Refining a minibinder against a Gemmataceae LPxTG domain-containing protein

The starting design was an 83-residue, three-helix minibinder. Its target was a Gemmataceae protein annotated as a Gram-positive cocci surface proteins LPxTG domain-containing protein, and the sequence used may be just one domain of it.

Target: MNRLLTLLTVGAIAGSAVADVPPPPPPKGKKYVSVSNEVVLGKDVTGYVFVQRVSTGPGAPRFTYEKLELTTEKAVAMAVGGRRTFVTLIAVPQDAAKEFKTDAELFAALGAKKVKGDRSLEFAGTATVPDTVKAESVKWTYTITAIDPKDGIKTKVEGEGAEKPGKKEKPPTPGVSWMAGGAAALAALLGGFWLAGRARRKA

Starting binder: QAPGFYITAAQLAEIRAARESLSPEQREDALRWLRFYYNLYREGNDAMRRENAGSPEARARAEVFARRERRLRDIRELIAELQ

Predicted starting complex, target first:
Amino acid sequence: MNRLLTLLTVGAIAGSAVADVPPPPPPKGKKYVSVSNEVVLGKDVTGYVFVQRVSTGPGAPRFTYEKLELTTEKAVAMAVGGRRTFVTLIAVPQDAAKEFKTDAELFAALGAKKVKGDRSLEFAGTATVPDTVKAESVKWTYTITAIDPKDGIKTKVEGEGAEKPGKKEKPPTPGVSWMAGGAAALAALLGGFWLAGRARRKA
Amino acid sequence: QAPGFYITAAQLAEIRAARESLSPEQREDALRWLRFYYNLYREGNDAMRRENAGSPEARARAEVFARRERRLRDIRELIAELQ
């Protein structure tokens, strides 16, 4: 007990000193909420197999994969994430998926980067919303409106506190649209991903 | 508190300690999420610094802004080590 307590105490003190770097507070007029994400297909989206990849683990990512049977009729819940859980929706062209005899073979190929034409969209379990949203948790429903080789997975999002797509000061170039699957929950990601995109552009 | 909007030094240390044993998929995912947290902290810290510029709160919060800059540097260095 006291050796374990001693280790926990030392770890807590060291962790507190490092964890004393607080995250940025929400912007003025905003608050953080937990988000439950669900996905439904748009009526014209066909020709894809959908896979959910859950990235978990303290520090070094571990992955679990699961096929999602998305439909046009009913929203399907994505995995519920905590602070360290990141969920990726992967759309695999049906022709590419057929090259694998089992789900396990497809998942191994996705991990090995051996699947052609797959597209992905990341989901976070938290979001920044207007502080007029009184709930601590919200449910956001993403409709996949298109999957484009150039622009990736396009979505629209509905739910309390979700920002509508296309809300910008100026129309961005089309090159940002492959990130356009992002919802308000990914607004900070899109901003940061935009900055990282300049490095990608030159590579 | 803000779930999912921060990364701890313990998590950074775990990634650094495991870096030579990460699979290619794990390495790519670690880089993606390190860049995600870098950009989240960068954007949030810069925004808060601007919102507090010239106010009494800016002086009182200078140490927090500096700590976030150190965390940003640590993340950037780990990204470079993984590439």
């Amino acid at each position: 007990m006291n050796r374990l307590l001693t280790l926990l105490t030392v770890g807590a003190i060291a962790g507190s000193a490092v964890a004393d770097v607080p995250p940025p507070p929400p912007p003025k007029g905003k608050k953080y909420v937990s988000v439950s994400n669900e996905v439904v297909l748009g009526k014209d989206v066909t020709g894809y197999v959908f896979v959910q990849r859950v990235s978990t683990g303290p520090g070094a990512p571990r992955f679990t994969y699961e096929k999602l049977e998305l439909t046009t009729e009913k929203a399907v819940a994505m995995a519920v994430g905590g602070r360290r859980t990141f969920v990726t929706l992967i759309a695999v062209p049906q022709d590419a998926a057929k090259e694998f005899k089992t789900d396990a073979e497809l998942f191994a190929a996705l991990g090995a980067k051996k699947v052609k034409g797959d597209r992905s969209l990341e989901f976070a379990g938290t979001a920044t919303v207007p502080d007029t949203v009184k709930a601590e948790s919200v449910k956001w429903t993403y409709t996949i409106t298109a999957i484009d080789p150039k622009d990736g997975i396009k979505t629209k999002v509905e739910g309390e506190g979700a920002e509508k797509p296309g809300k910008k000061e100026k129309p961005p170039t089309p090159g940002v649209s492959w990130m356009a699957g992002g919802a308000a929950a990914l607004a900070a990601l899109l901003g940061g991903f935009w900055l990282a995109g300049r490095a990608r552009r030159k590579a | 508190q803000a779930p999912g909007f921060y990364i701890t030094a313990a998590q950074l240390a775990e990634i650094r300690a495991a870096r030579e044993s990460l699979s290619p998929e794990q390495r790519e995912d670690a880089l993606r999420w390190l860049r995600f947290y870098y950009n989240l902290y960068r954007e949030g810290n810069d925004a808060m610094r601007r919102e507090n510029a010239g106010s009494p709160e800016a002086r009182a919060r200078a140490e927090v802004f500096a700590r976030r800059e150190r965390r940003l540097r640590d993340i950037r260095e780990l990204i470079a080590e993984l590439q």

The binder's second helix lay across the target's strands, near Arg53, Ser55, Phe63 and Phe86. Its third helix met the target's proline-rich loop from Val21 to Pro25, while its opening loop and first helix reached target Tyr32, Gly59, Arg83 and Arg84. All structures and binding changes here were computed, not observed in experiments. Each trial made substitutions in the current lead, the best binder so far.

Trial 1 combined Phe5→Leu in the opening loop with Asp29→Lys in helix 2. Phe5 had rested on target Tyr32 and Thr126, while Asp29 had hydrogen-bonded to target Ser55 and touched Pro61 and Phe63. In silico, affinity fell sharply, and the variant could not be placed reliably. Lysine may have been repelled by target Arg53, though the lost aromatic ring could also have mattered.

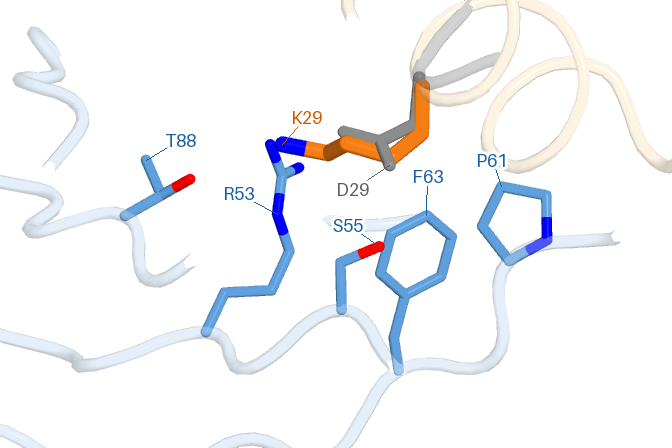
Asp29→Lys, laid onto the earlier pose near target Arg53, Ser55 and Phe63, with the old side chain gray, the new one orange and target residues blue. In every panel, a dashed line is a polar contact in that particular model; the text counts only contacts that most of the models share.

Trial 2 paired Gln11→Glu in helix 1 with Arg68→Tyr in helix 3. Gln11 had touched target Arg84, and Arg68 had lain against target Val21 and Pro24, hydrogen-bonding to the backbone of Pro22 and Pro23. The variant was predicted to bind about as strongly as the current lead and was set aside. Glu11 formed a salt bridge with Arg84 and Tyr68 kept the backbone bonds, but lost packing on Pro24 and Val21, the latter by binder Arg67, may have offset any gain.

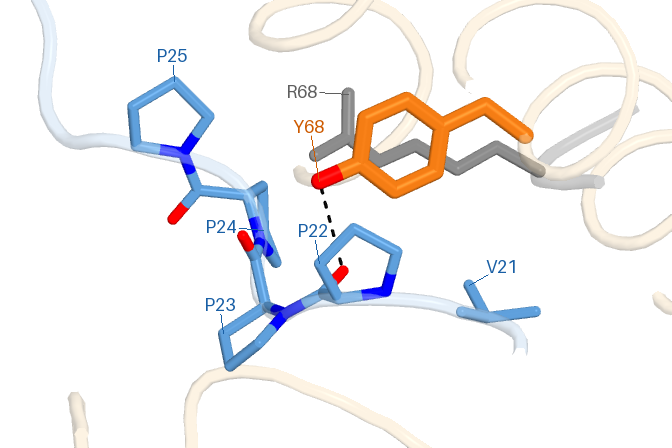
Arg68→Tyr beside target Val21 to Pro25.

Trial 3 made Phe36→Leu and Asn39→Glu in helix 2. Phe36 had only grazed target Phe86, and Asn39 had no stable partner. The binder was expected to bind less avidly than the current lead, and its placement was uncertain. Such sparse original contacts did not explain the loss.

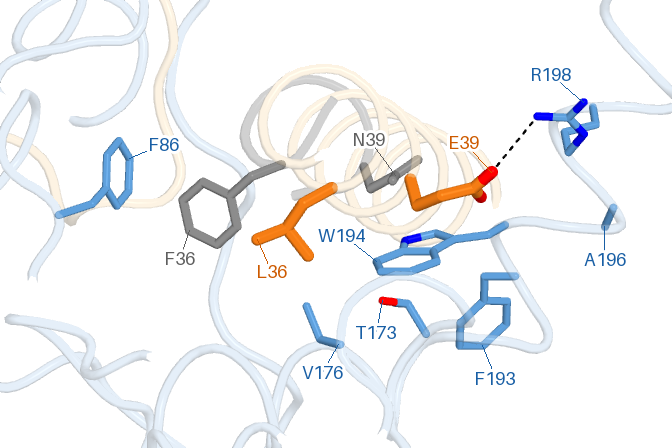
Phe36→Leu and Asn39→Glu, with target residues including Phe86, Phe193 and Trp194.

Trial 4 tried Tyr37→Leu and Gly44→Glu, also in helix 2. Tyr37 had made no lasting contact, and Gly44 had brushed target Pro24. The computed result was worse, with no dependable pose. An acid may have been unwelcome beside the nonpolar prolines, but the substitutions were not tested separately.

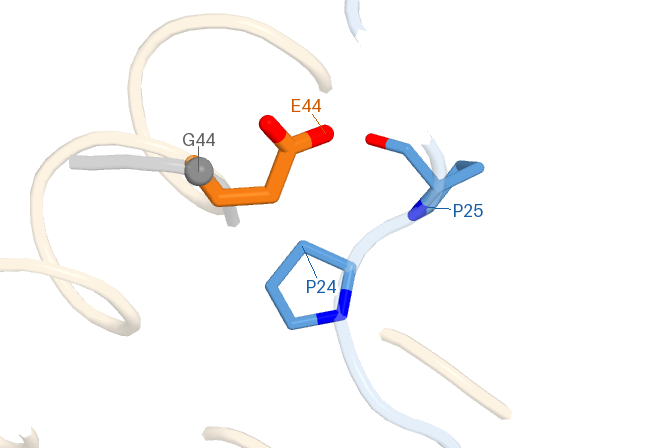
Gly44→Glu, laid onto the earlier pose near target Pro24 and Pro25.

Trial 5 joined Gln1→Ile, at the binder's free tip, to Glu28→Asp in helix 2, where the glutamate had paired with target Lys113. Predicted affinity was preserved, and the current lead stayed. The shorter acid kept the salt bridge, while Ile1 reached target Pro23 with no evident benefit.

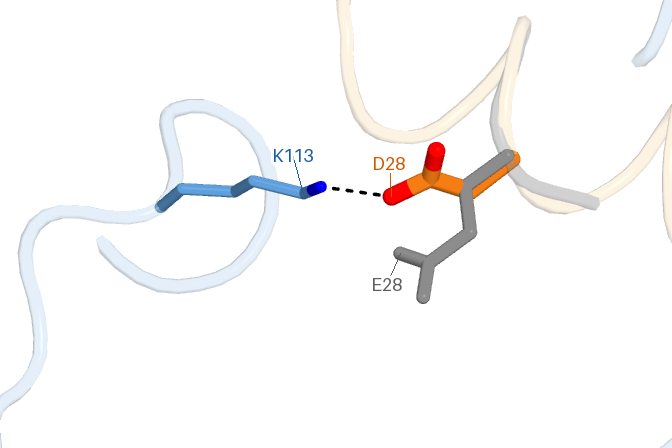
Glu28→Asp beside target Lys113, with the old binder laid onto the new pose.

Trial 6 introduced Asp29→Glu and Arg67→Met. Asp29 had bonded to target Ser55, and Arg67, in helix 3, had leaned on target Val21. The pair left the modelled hold tighter, and this variant became the current lead. Glu29 kept the Ser55 bond and added a salt bridge to target Arg53, while Met67 covered both Val21 and target Pro22. The acid's longer reach and methionine's fit to a nonpolar loop were both plausible causes, though the pose also shifted.

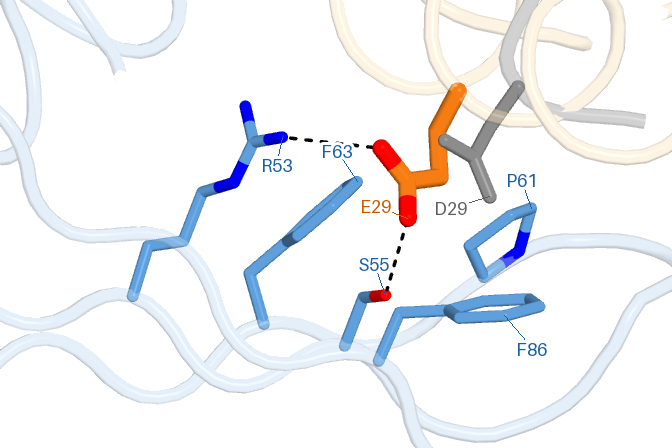
Asp29→Glu among target Arg53, Ser55, Pro61 and Phe63.

Trial 7 made Gln26→Trp and Arg35→Met in helix 2. Gln26 had hydrogen-bonded to the backbone of target Pro61 and touched Phe63, whereas Arg35 had no regular partner. In silico, affinity dropped steeply, and no trustworthy pose emerged. A bulky ring may have been unable to replace glutamine's backbone bond.

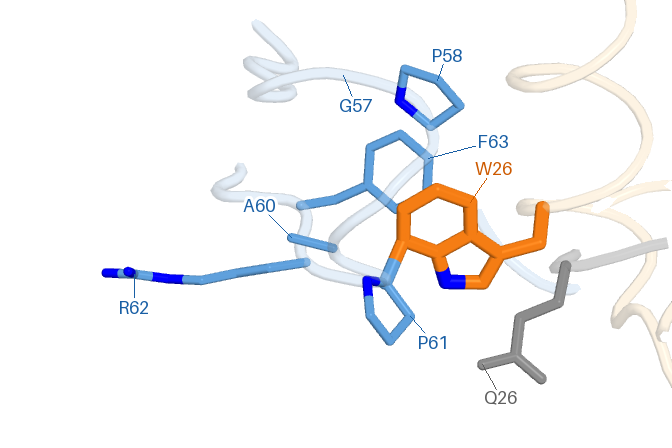
Gln26→Trp near target Ala60, Pro61 and Phe63.

Trial 8 changed the opening loop with Pro3→Glu and Tyr6→Arg. Pro3 had touched target Thr126, and Tyr6 had packed against target Val18, Ala19, Pro23 and Arg83, also hydrogen-bonding to the last. The variant was predicted to bind just as strongly and was not kept. Glu3 now met Arg83, while Arg6 stayed on Pro23 and bonded to the backbone of target Val21, so the loop apparently traded one set of contacts for another.

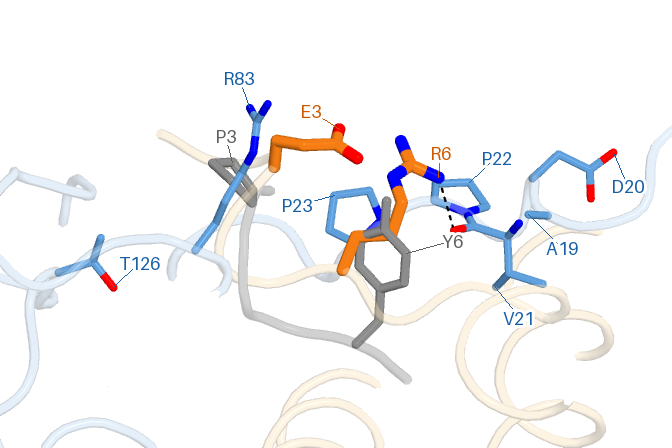
Tyr6→Arg and Pro3→Glu near target Val21, Pro23, Arg83 and Thr126.

Trial 9 combined Tyr6→Ile, Glu29→Ala and Tyr38→Gln. Tyr6 had engaged target Pro23 and Arg83, Glu29 had held target Arg53 and Ser55, and Tyr38, in helix 2, had touched target Leu190. The binder was expected to bind far less avidly, and its position was unresolved. Alanine could make neither of Glu29's polar bonds, a likely cost, although the other substitutions may have contributed.

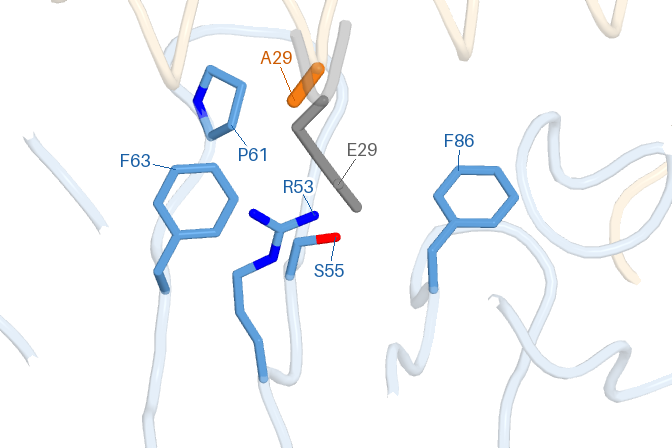
Glu29→Ala near target Arg53, Ser55 and Phe63.

Trial 10 brought together Gln11→Glu, Arg35→Gln and Arg68→Tyr. In the current lead, Gln11 touched target Pro58, Arg35 was unengaged, and Arg68 bonded to the backbone of target Pro22 and Pro23. The computed result was far better, and all three were carried forward. Glu11 formed salt bridges with target Arg83 and Arg84, Tyr68 packed on target Val21 and Pro24 while keeping the Pro22 bond, and binder Tyr41 gained a bond to the Val21 backbone. Gln35 made no steady contact. Because the substitutions at 11 and 68 had been neutral in trial 2, the gain presumably depended on the changed background or on removing Arg35's charge.

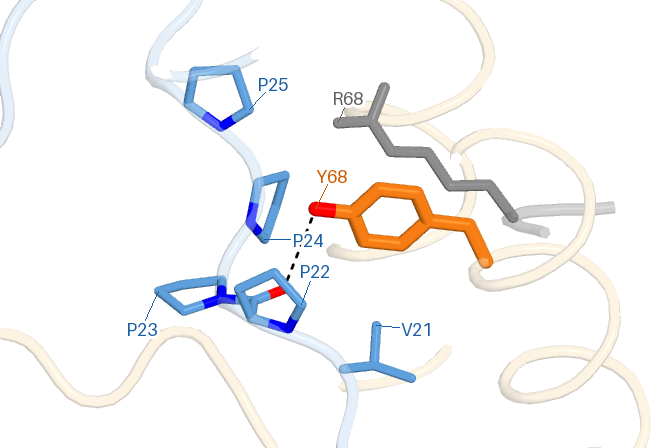
Arg68→Tyr along target Val21 to Pro25.

Trial 11 placed Gln26→Phe, Gln35→Tyr and Phe36→His in helix 2. Gln26 had bonded to the backbone of target Pro61, Gln35 had been free, and Phe36 had skimmed target Trp194. Predicted affinity plunged. Phe26 packed on target Pro61 and Phe63 but could not hydrogen-bond, Tyr35 touched target Pro171, and His36 met target Phe86. Binder Leu22, Ala30 and Tyr37 lost contacts. As in trial 7, an aromatic residue at 26 accompanied a large loss, suggesting that the backbone bond mattered, although position 35 changed both times too.

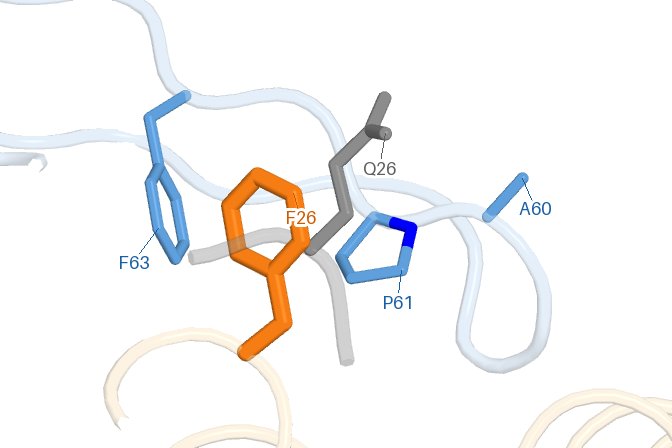
Gln26→Phe beside target Ala60, Pro61 and Phe63.

Trial 12 tested Glu28→Arg and Tyr68→Asn. Glu28 had paired with target Lys113, and Tyr68 had lain along target Val21, Pro22 and Pro24. The modelled hold remained about as it was, and the current lead stood. Arg28 bonded to the backbone of target Gly111, perhaps compensating for the lost salt bridge. Asn68 scarcely reached Val21, and the contacts did not explain why that cost so little.

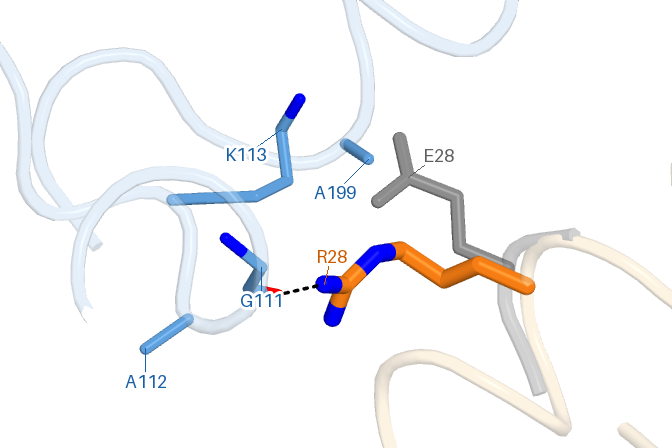
Glu28→Arg near target Gly111 and Lys113.

Trial 13 made Ala9→Gly in helix 1 and Arg61→Trp in helix 3. Ala9 had bonded through its backbone to target Asp20, and Arg61 had no consistent contact. In silico, affinity was essentially unaltered, so neither was kept. Gly9 retained the bond, which needed no side chain, and Trp61 touched target Leu7 to no apparent advantage.

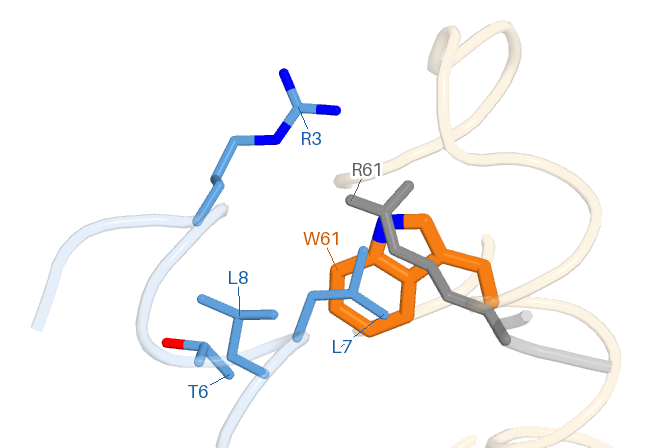
Arg61→Trp near target Thr6, Leu7 and Leu8.

Trial 14 paired Trp33→Val with Gly44→Asp in helix 2. Trp33 had spread over target Ser55, Thr56, Gly57, Pro61 and Phe86, and Gly44 had lain just within reach of target Pro24. The variant was predicted to bind less strongly. Val33 retained only Phe86, Asp44 added nothing, and binder Tyr6 lost target Arg83. Valine probably gave up packing without offering a polar bond in return, though an acid at 44 had also accompanied the loss in trial 4.

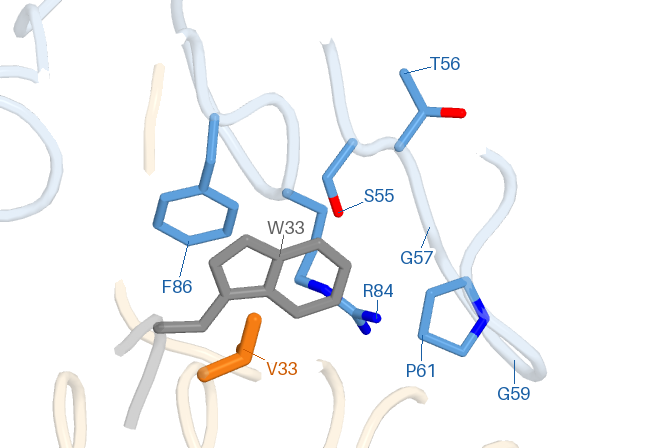
Trp33→Val near target Ser55, Gly57, Pro61 and Phe86.

Trial 15 tried Leu40→Val in helix 2 and Arg71→Tyr in helix 3. Leu40 had touched target Pro24, while Arg71 had paired with target Asp20 and rested on Val21. The binder was expected to bind about as avidly as the current lead, which was retained. Both new residues kept the packing, suggesting that the lost Asp20 salt bridge was dispensable.

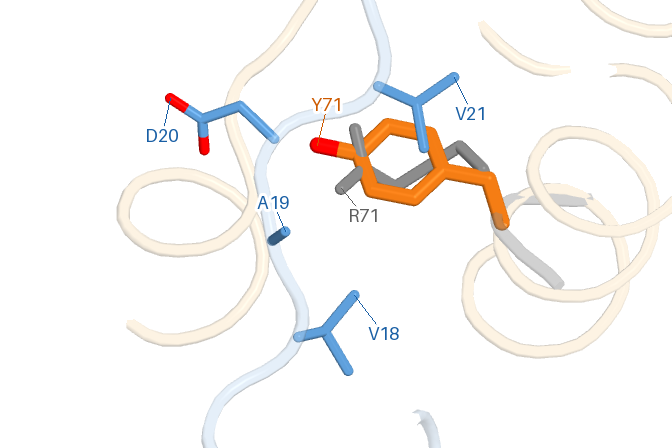
Arg71→Tyr near target Asp20 and Val21, with the old binder laid onto the new pose.

Trial 16 combined Trp33→Gln with Leu40→Ala. Trp33 had covered the target surface around Ser55, Pro61 and Phe86, and Leu40 had met target Pro24. The computed result was better, and both substitutions were kept. Gln33 hydrogen-bonded to target Ser55 and Arg84 while still touching Phe86, and binder Tyr37 gained a bond to the Arg84 backbone. Ala40 hardly reached Pro24. Unlike valine, glutamine seemed to replace lost bulk with polar bonds, though its effect was not isolated.

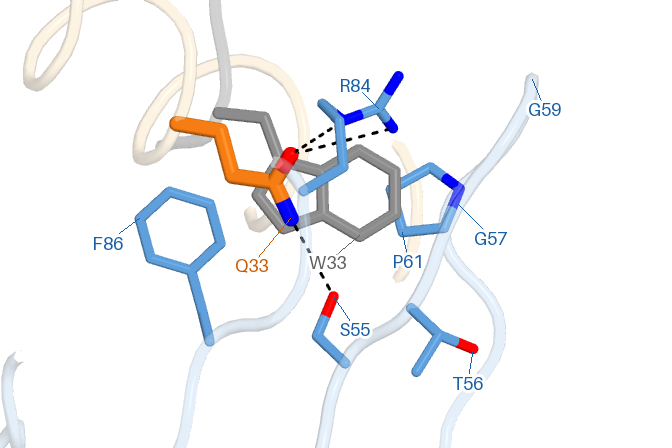
Trp33→Gln among target Ser55, Arg84 and Phe86.

This variant was the best overall, with a confidently modelled interface and far stronger predicted binding than the start. It carried Gln11→Glu, Asp29→Glu, Trp33→Gln, Arg35→Gln, Leu40→Ala, Arg67→Met and Arg68→Tyr.

Final binder: QAPGFYITAAELAEIRAARESLSPEQREEALRQLQFYYNAYREGNDAMRRENAGSPEARARAEVFAMYERRLRDIRELIAELQ

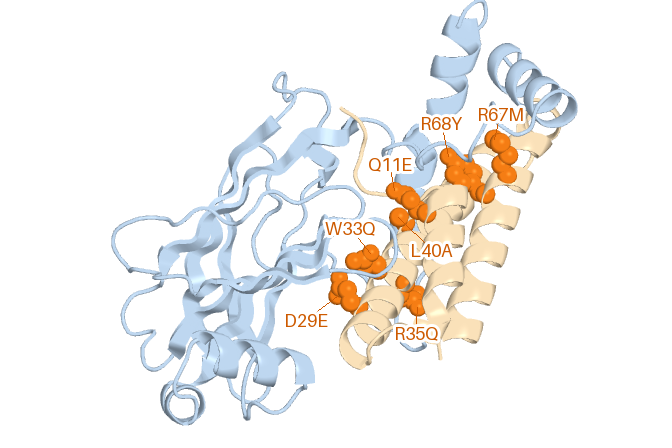
The final complex, with the target pale blue, the binder pale orange and side chains that differ from the start as orange spheres.

The predictions favored a binder that met the target's arginines with acids: Glu25 and Glu29 at target Arg53, and Glu11 near target Arg83 and Arg84. They favored glutamines at binder positions 26 and 33, bonding to the target's Pro61 backbone and to its Ser55 and Arg84, respectively. Nonpolar or aromatic side chains suited the target's proline-rich loop, as with binder Tyr41, Met67 and Tyr68, although 68 tolerated asparagine in one combination. Binder positions 6, 28, 40 and 71 also allowed some variation. The substitutions to avoid, each seen only alongside others, were lysine or alanine at 29, aromatic rings at 26, valine at 33, acids at 44 and replacements for the rings at 36 and 37.